Mutations at the interface of a nanobody designed against archaeal MazG

The target was an archaeal MazG nucleotide pyrophosphohydrolase, with the sequence: MRCDLEELQKFVESEYFLKDFNRGVEATALWFVEEVGELAEAIIKGEGLEEEFADVLAWLLSLANLLNVDLCEAFKKKYLERTRRGAPP

The starting binder was a nanobody (VHH), with the sequence: QVQLQESGGGLVQAGGSLRLSCAASGSTSSINIMGWYRQAPGKEREFVAAIGRFGGTGYADSVKGRFTISRDNAKNTVYLQMNSLKPEDTAVYYCAVRTVYSTEFDYWGQGTQVTVSS

Structure prediction before any mutation:
């Protein structure tokens, strides 16, 4: 598997679709927030950083899949297409 | 507003195959998850299969290995290929979609009858 945003989003859907489907959007959003907290703790402790970044990304990918958001296209439209129009990088 | 139109139901002998189709129209850009449910006489409606927009799938244990769900995003159409059919698969099959505005399936088709004779 290539490590790019589109392929990661497809991978997470293929691996976690049924779990994410059954959990639902709201619970998935709560787990994403919890994982952001785990990342913050990893920063403070200076350990587990790579694992927590990966977990945060995985939850974001799951949430985007549940909400029909193409992350790559969303980022390009927000930051690459609009950077000349004053959108913050 | 999403409208769903099912087709492909009918009568088939045990061991046979059918392919159901469901075309979505209306506000289709909001569709995230498409799926199939079924309801046999005297029973509650039960989950059969669902598919995400990237092709991730989920199946009820009773149909896993025999049924295949697929979708054509360009046509806003979901399919259910049903192989090795059994009399217990007899039911009304309902197409369903979940839009990004809901945490549950929020639009349903009228249903199509599948009857599997022994």

The site was mostly helical and included the target's acidic E13, its aromatic pair F17 and F21, and a stretch from N65 to D70 where a helix ran into a loop. Residues are numbered sequentially along each chain, not by an antibody scheme. All structures and outcomes here were computed, and no affinity was measured. In each round, a script mutated the best design so far, and the variant was compared with that parent.

Round 1 tested N32L/R98M. N32 in CDR1 had hydrogen-bonded to the backbone of target N65 and L66 and rested against N68, while R98 in CDR3 had bonded to the target's L66 backbone. The variant was predicted to bind less avidly than the starting design. It could not be placed reliably on the target. Both mutations removed side-chain hydrogen-bond donors, a plausible cause, although their effects could not be separated.

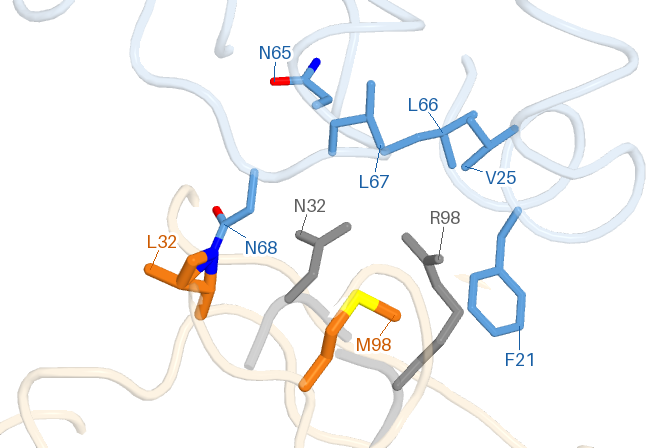
N32L/R98M is shown near target N65, L66 and N68, with old side chains in gray, new ones in orange and target residues in blue. Throughout, dashed lines are the polar contacts of just the one model drawn; a bond that most other predictions lack is treated as absent in the text.

Round 2 tested F54V in CDR2. The F54 ring had lain against target Q9, K10, E13 and N65, and its backbone had bonded to E13. The computed outcome for engagement of the target was a loss. No dependable binding geometry emerged, probably because the short, branched valine could not cover the surface that the ring had spanned.

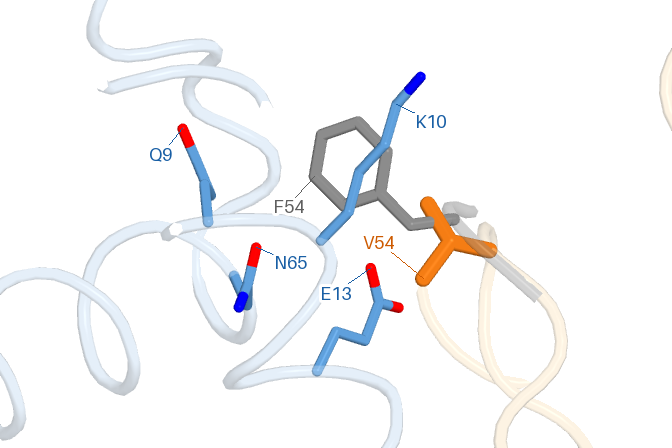
F54V is shown with target Q9, K10, E13 and N65.

Round 3 introduced I51F, at a CDR2 residue that had only grazed target F17. This form was predicted to perform worse than the starting design. Its placement was uncertain, and so slight an original contact did not explain the result. The larger ring may have disturbed the binder's own packing beneath CDR2.

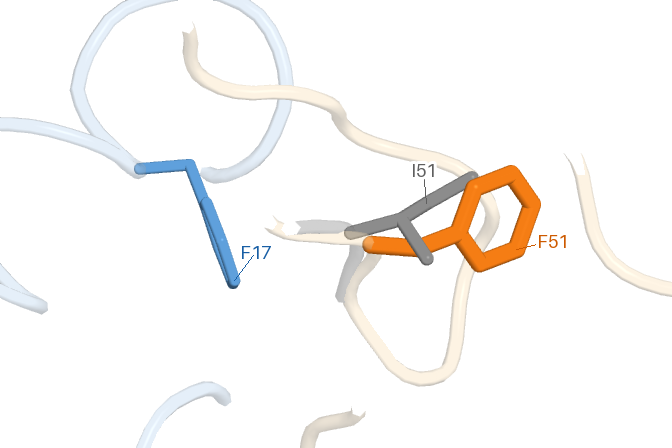
I51F is shown with target F17.

Round 4 tested I33P in CDR1, where isoleucine had sat against target F17 and F21. The prediction flagged a possible affinity loss. The complex could not be modelled with confidence. Proline restricts the backbone and has little reach, so it may have both distorted the loop and withdrawn contact from the aromatic pair.

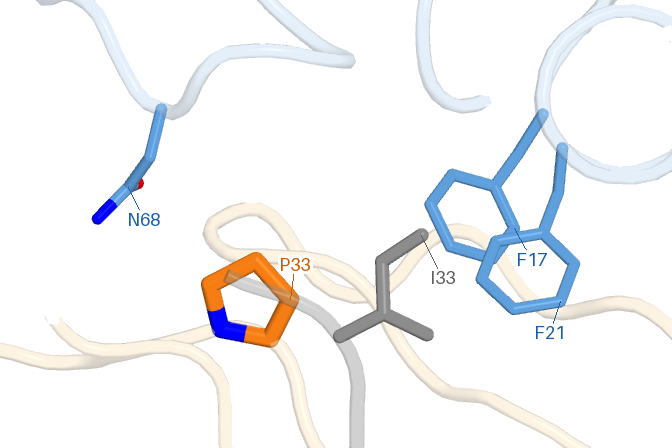
I33P is shown with target F17, F21 and N68.

Round 5 combined I31V/I33R. Binder I31 had brushed target N68, and I33 had met target F17 and F21. The binder's modelled hold on the target was weaker than that of the starting design. No reliable arrangement was found. A charge facing the aromatic pair seemed the likelier cause, but neither mutation was tested alone.

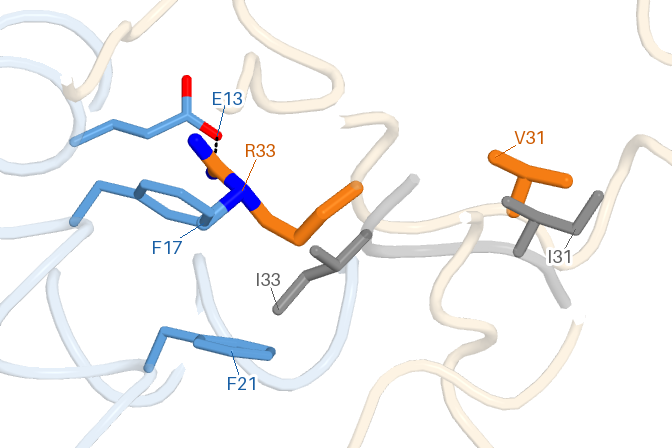
I31V/I33R is shown with target E13, F17 and F21.

Round 6 tested G56D, at a CDR2 glycine whose backbone had bonded to target E13. The variant was expected to show weaker binding than the starting design, which remained the best design so far. Its position on the target was unresolved. Aspartate could have repelled the target's E13, and any added side chain may have crowded this part of the loop.

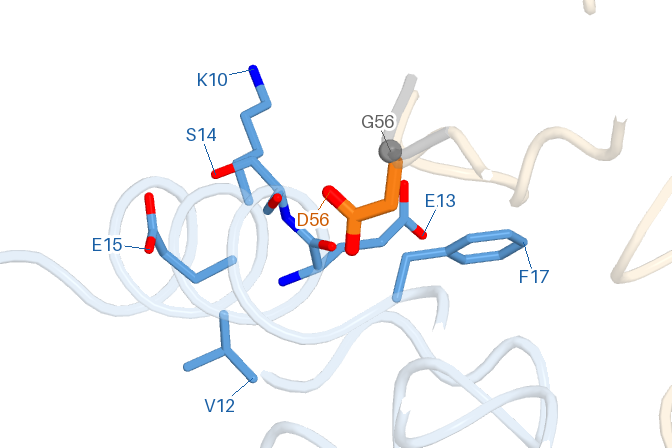
G56D is shown laid onto the earlier design's pose, near target E13, S14 and F17.

Round 7 combined G58N/F105W. G58 in CDR2 had made marginal contact with target F17 and L18, and F105 in CDR3 had leaned on target F21. This binder was predicted to bind more avidly than the starting design, and both mutations were carried forward. N58 now rested against target L18, and W105 stayed on F21. Elsewhere, binder N32 traded its bond to the target's L66 backbone for one to N68, binder R53 lost a bond to N68, and binder F54 left target K10 while gaining N68 and V69. The larger side chains may have covered the hydrophobic patch more fully, though neither could be credited alone.

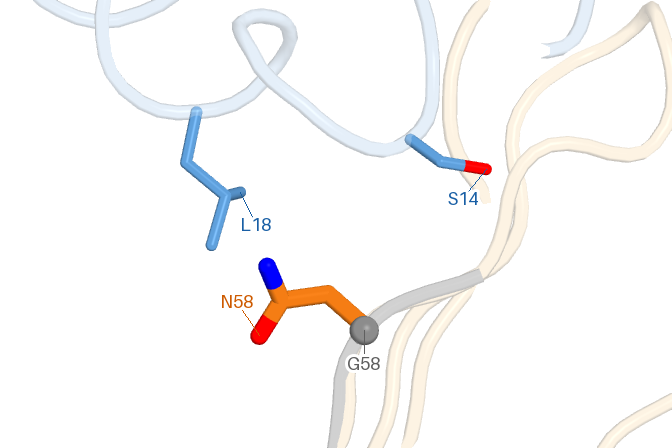
G58N is shown with target S14 and L18, with the old binder laid onto the new pose.

Round 8 tested R53Y in CDR2. R53 had lain against target N68 and bonded through its backbone to target E13. The predicted outcome for engagement was an improvement, and Y53 was kept. Tyrosine made the same contacts, so these did not explain the gain. A neutral, less flexible ring may simply have settled against the target's N68 more readily than arginine did.

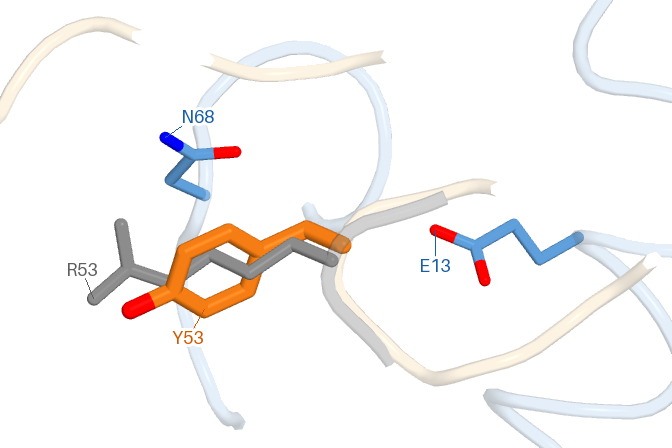
R53Y is shown with target E13 and N68.

Round 9 introduced G52S, at a CDR2 glycine in light contact with target E13 and F17. In the prediction, this form performed far worse than the best design so far. No credible complex was obtained. So large an effect from so small a side chain suggested that the position had no spare room, or needed a backbone shape favoring glycine.

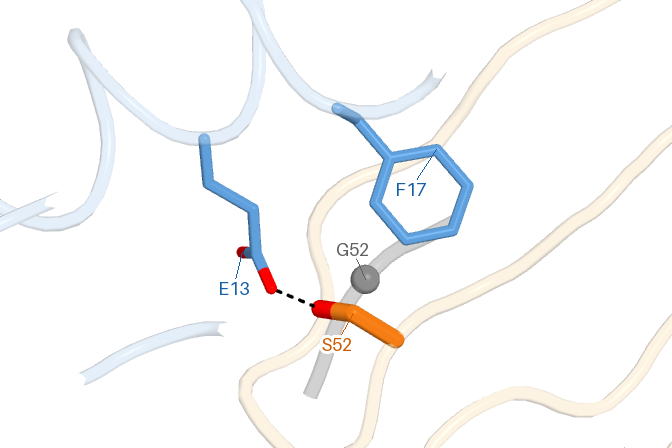
G52S is shown with target E13 and F17.

Round 10 combined F54W/R98S. F54 had contacted target Q9, E13, N65, N68, V69 and D70, with a backbone bond to E13. R98 had rested on target F21 and bonded to the L66 backbone. The prediction flagged a possible large loss of affinity. The variant could not be positioned with confidence. Tryptophan may have been too bulky for its niche, or serine too short to reach the target, and the pairing left the question open.

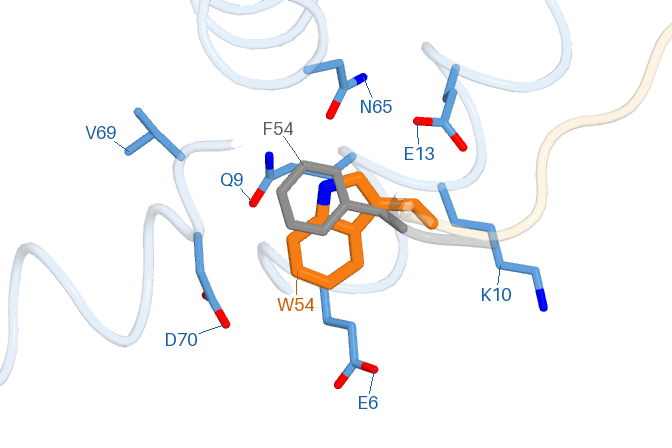
F54W is shown with target Q9, E13, N65, V69 and D70.

Round 11 tested I33Y, at the CDR1 isoleucine lying against target F17 and F21. The binder's computed hold on the target was stronger, and the variant became the best design so far. Y33 kept both aromatic partners and also reached target L66. Binder N32 gained contact with L66 as well, and binder R98 formed a bond to the target's F21 backbone. A broad ring probably matched this hydrophobic surface better than isoleucine had.

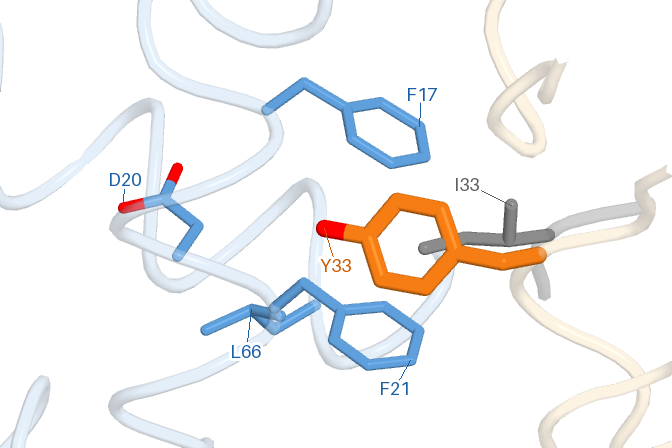
I33Y is shown with target F17, D20, F21 and L66.

Round 12 combined I31A/G55R. Both residues had formed hydrogen bonds through their backbones, I31 to target N68 and G55 to target E13. The variant was expected to bind about on par with the best design so far, and it was not adopted. A31 and R55 preserved those bonds, which likely explained the tolerance. The new arginine made no salt bridge to the target's E13.

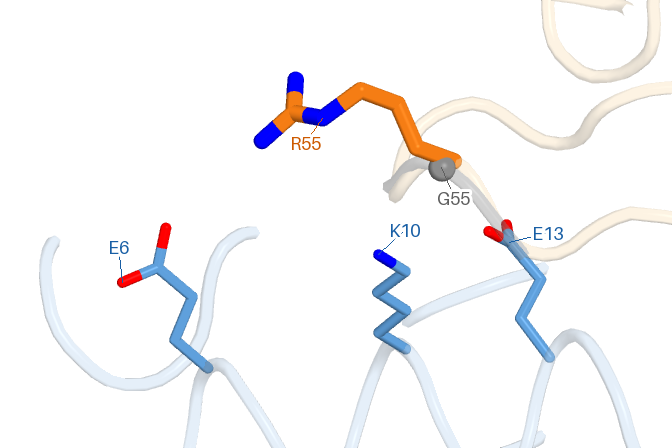
G55R is shown with target E6, K10 and E13.

Round 13 tested R98K in CDR3, where arginine had lain against target F21 and bonded to its backbone. This binder was predicted to bind more avidly than the best design so far, and K98 was retained. Lysine stayed against F21 without the hydrogen bond, and binder Y33 lost its contact with target L66. The contacts therefore did not account for the gain. Lysine's slimmer end may have fitted more easily while its long hydrocarbon stem still met the ring.

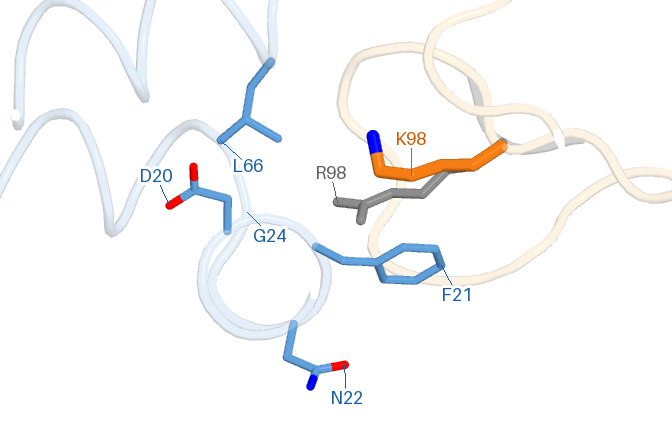
R98K is shown with target D20, F21, N22 and L66.

Round 14 introduced Y33E, replacing the tyrosine that had rested on target F17 and F21. The modelled outcome for engagement was a large loss. No trustworthy geometry was found. Glutamate presumably gave up the ring contact and put a charge against a nonpolar surface, in keeping with the earlier variant that carried arginine here.

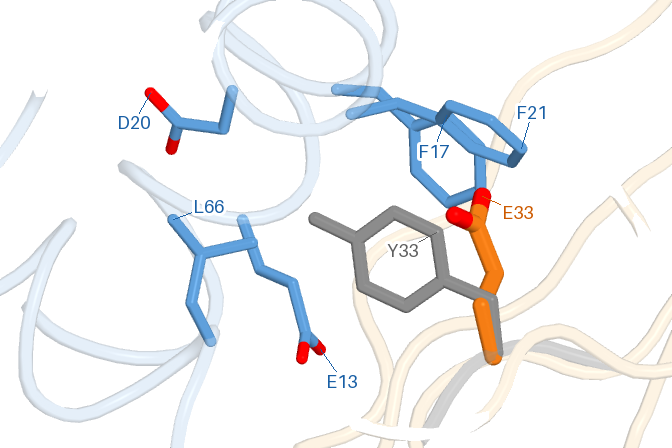
Y33E is shown laid onto the earlier design's pose, near target F17, D20 and F21.

Round 15 tested G52K, at the glycine that had skimmed target E13 and F17. This form was predicted to perform far worse than the best design so far. Its binding mode was undetermined. Although lysine could in principle pair with the target's E13, there was probably no space for it.

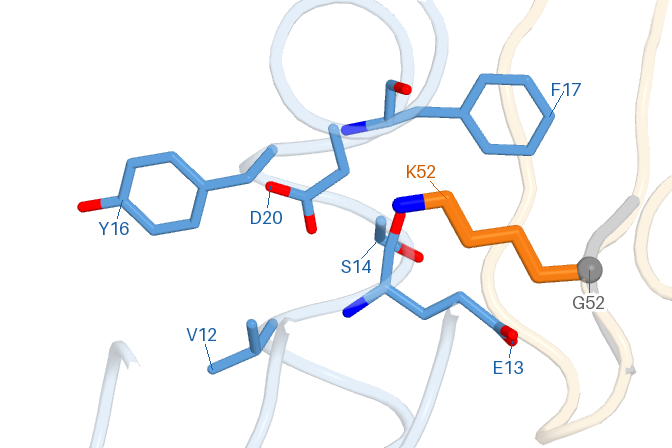
G52K is shown laid onto the earlier design's pose, near target E13, Y16, F17 and D20.

Round 16 tested G52N, at the same glycine beside target E13 and F17. The calculation flagged a possible large drop in affinity. Again the binder could not be placed reliably. Small, medium and long side chains had now fared alike, which pointed to a need for glycine's size or backbone freedom.

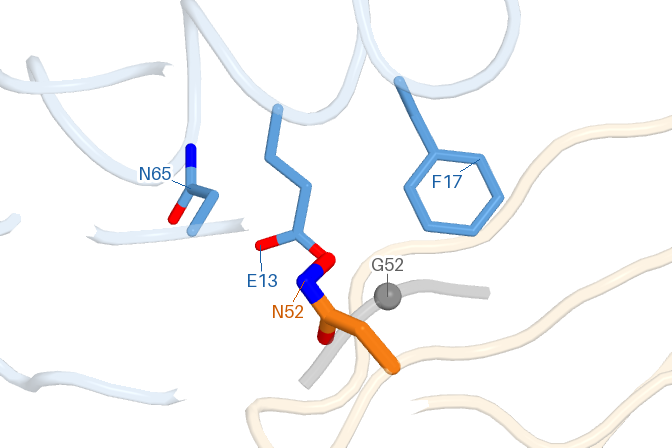
G52N is shown with target E13, F17 and N65.

Round 17 introduced F54Y, adding a hydroxyl to the ring that had sat among target Q9, E13, N65, N68, V69 and D70. The binder's predicted hold was weaker than that of the best design so far. Y54 kept its backbone bond to target E13 and added bonds to the backbone of N68, V69 and D70, but no longer nestled against Q9 or V69. The new bonds apparently did not repay the lost packing and the cost of taking a hydroxyl out of water.

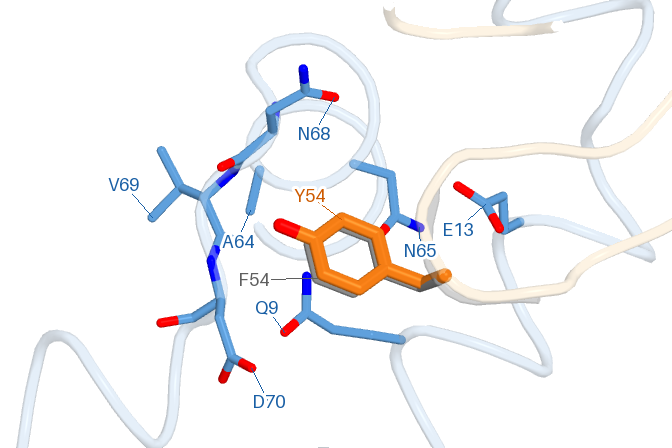
F54Y is shown with target Q9, E13, N65, N68, V69 and D70.

Round 18 combined I51L/G56A in CDR2. I51 had made glancing contact with target F17, and the G56 backbone had bonded to target E13. The variant was expected to show weaker binding than the best design so far. L51 had no consistent target contact, whereas A56 kept the bond and pressed against target E13 and S14. Binder T57 lost its backbone bond to S14, and binder V100 lost contact with target N68. The added methyl may have nudged the loop away, consistent with G56D, but I51L could also have contributed.

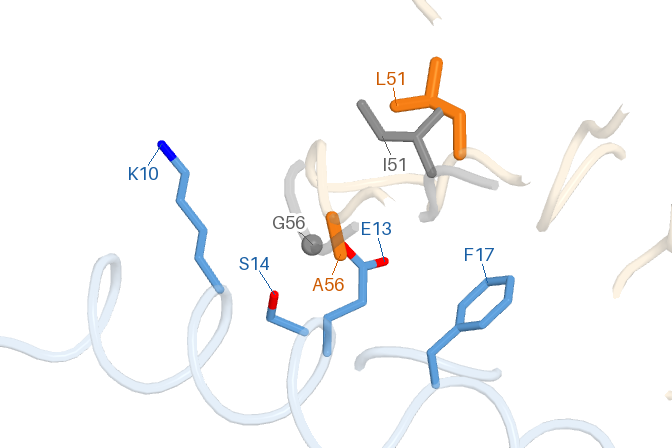
I51L/G56A is shown with target K10, E13, S14 and F17.

The best design overall was the one from round 13, which carried I33Y/R53Y/G58N/R98K/F105W. It was predicted to bind far better than the starting design, and its interface was modelled with confidence.

Its sequence was: QVQLQESGGGLVQAGGSLRLSCAASGSTSSINYMGWYRQAPGKEREFVAAIGYFGGTNYADSVKGRFTISRDNAKNTVYLQMNSLKPEDTAVYYCAVKTVYSTEWDYWGQGTQVTVSS

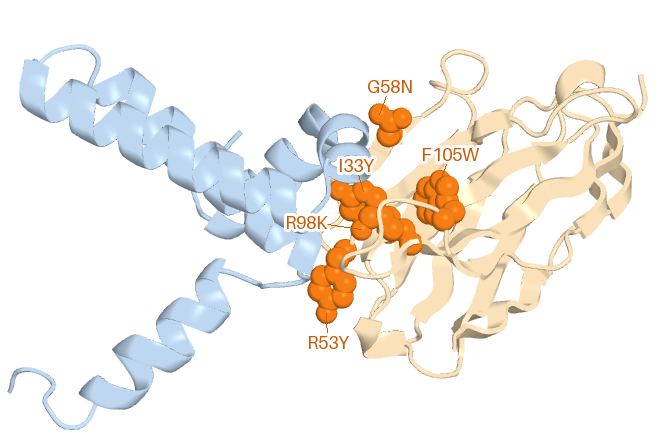
The whole final complex is shown with the target in pale blue, the binder in pale orange and the side chains that differ from the start as orange spheres.

Taken together, the predictions favored a binder that covered the target's F17 and F21 with rings and other nonpolar surface. Tyrosine was the best residue tried at binder position 33, and lysine was preferred to arginine at 98. N58 and W105 were favored as a pair, lying against target F17 and F21 respectively in the final model. Around target E13, the predictions favored a close-fitting CDR2 that bonded through the backbone of residues 53 to 56, with glycine kept at 52 and probably 56, and isoleucine at 51. Toward the target's N65 to D70 stretch, they favored tyrosine at binder position 53 and phenylalanine at 54, alongside hydrogen bonds from N32 and nonpolar contacts from V100 and Y101. Binder positions 31 and 55, which bonded through their backbones, tolerated I31A/G55R.

The predictions weighed most heavily against a side chain at binder position 52, glutamate at 33 and the F54W/R98S pair. They also disfavored proline and probably arginine at 33, aspartate at 56, phenylalanine at 51, and a smaller or more polar residue at 54. At this site, a close fit appeared to matter more than additional hydrogen bonds.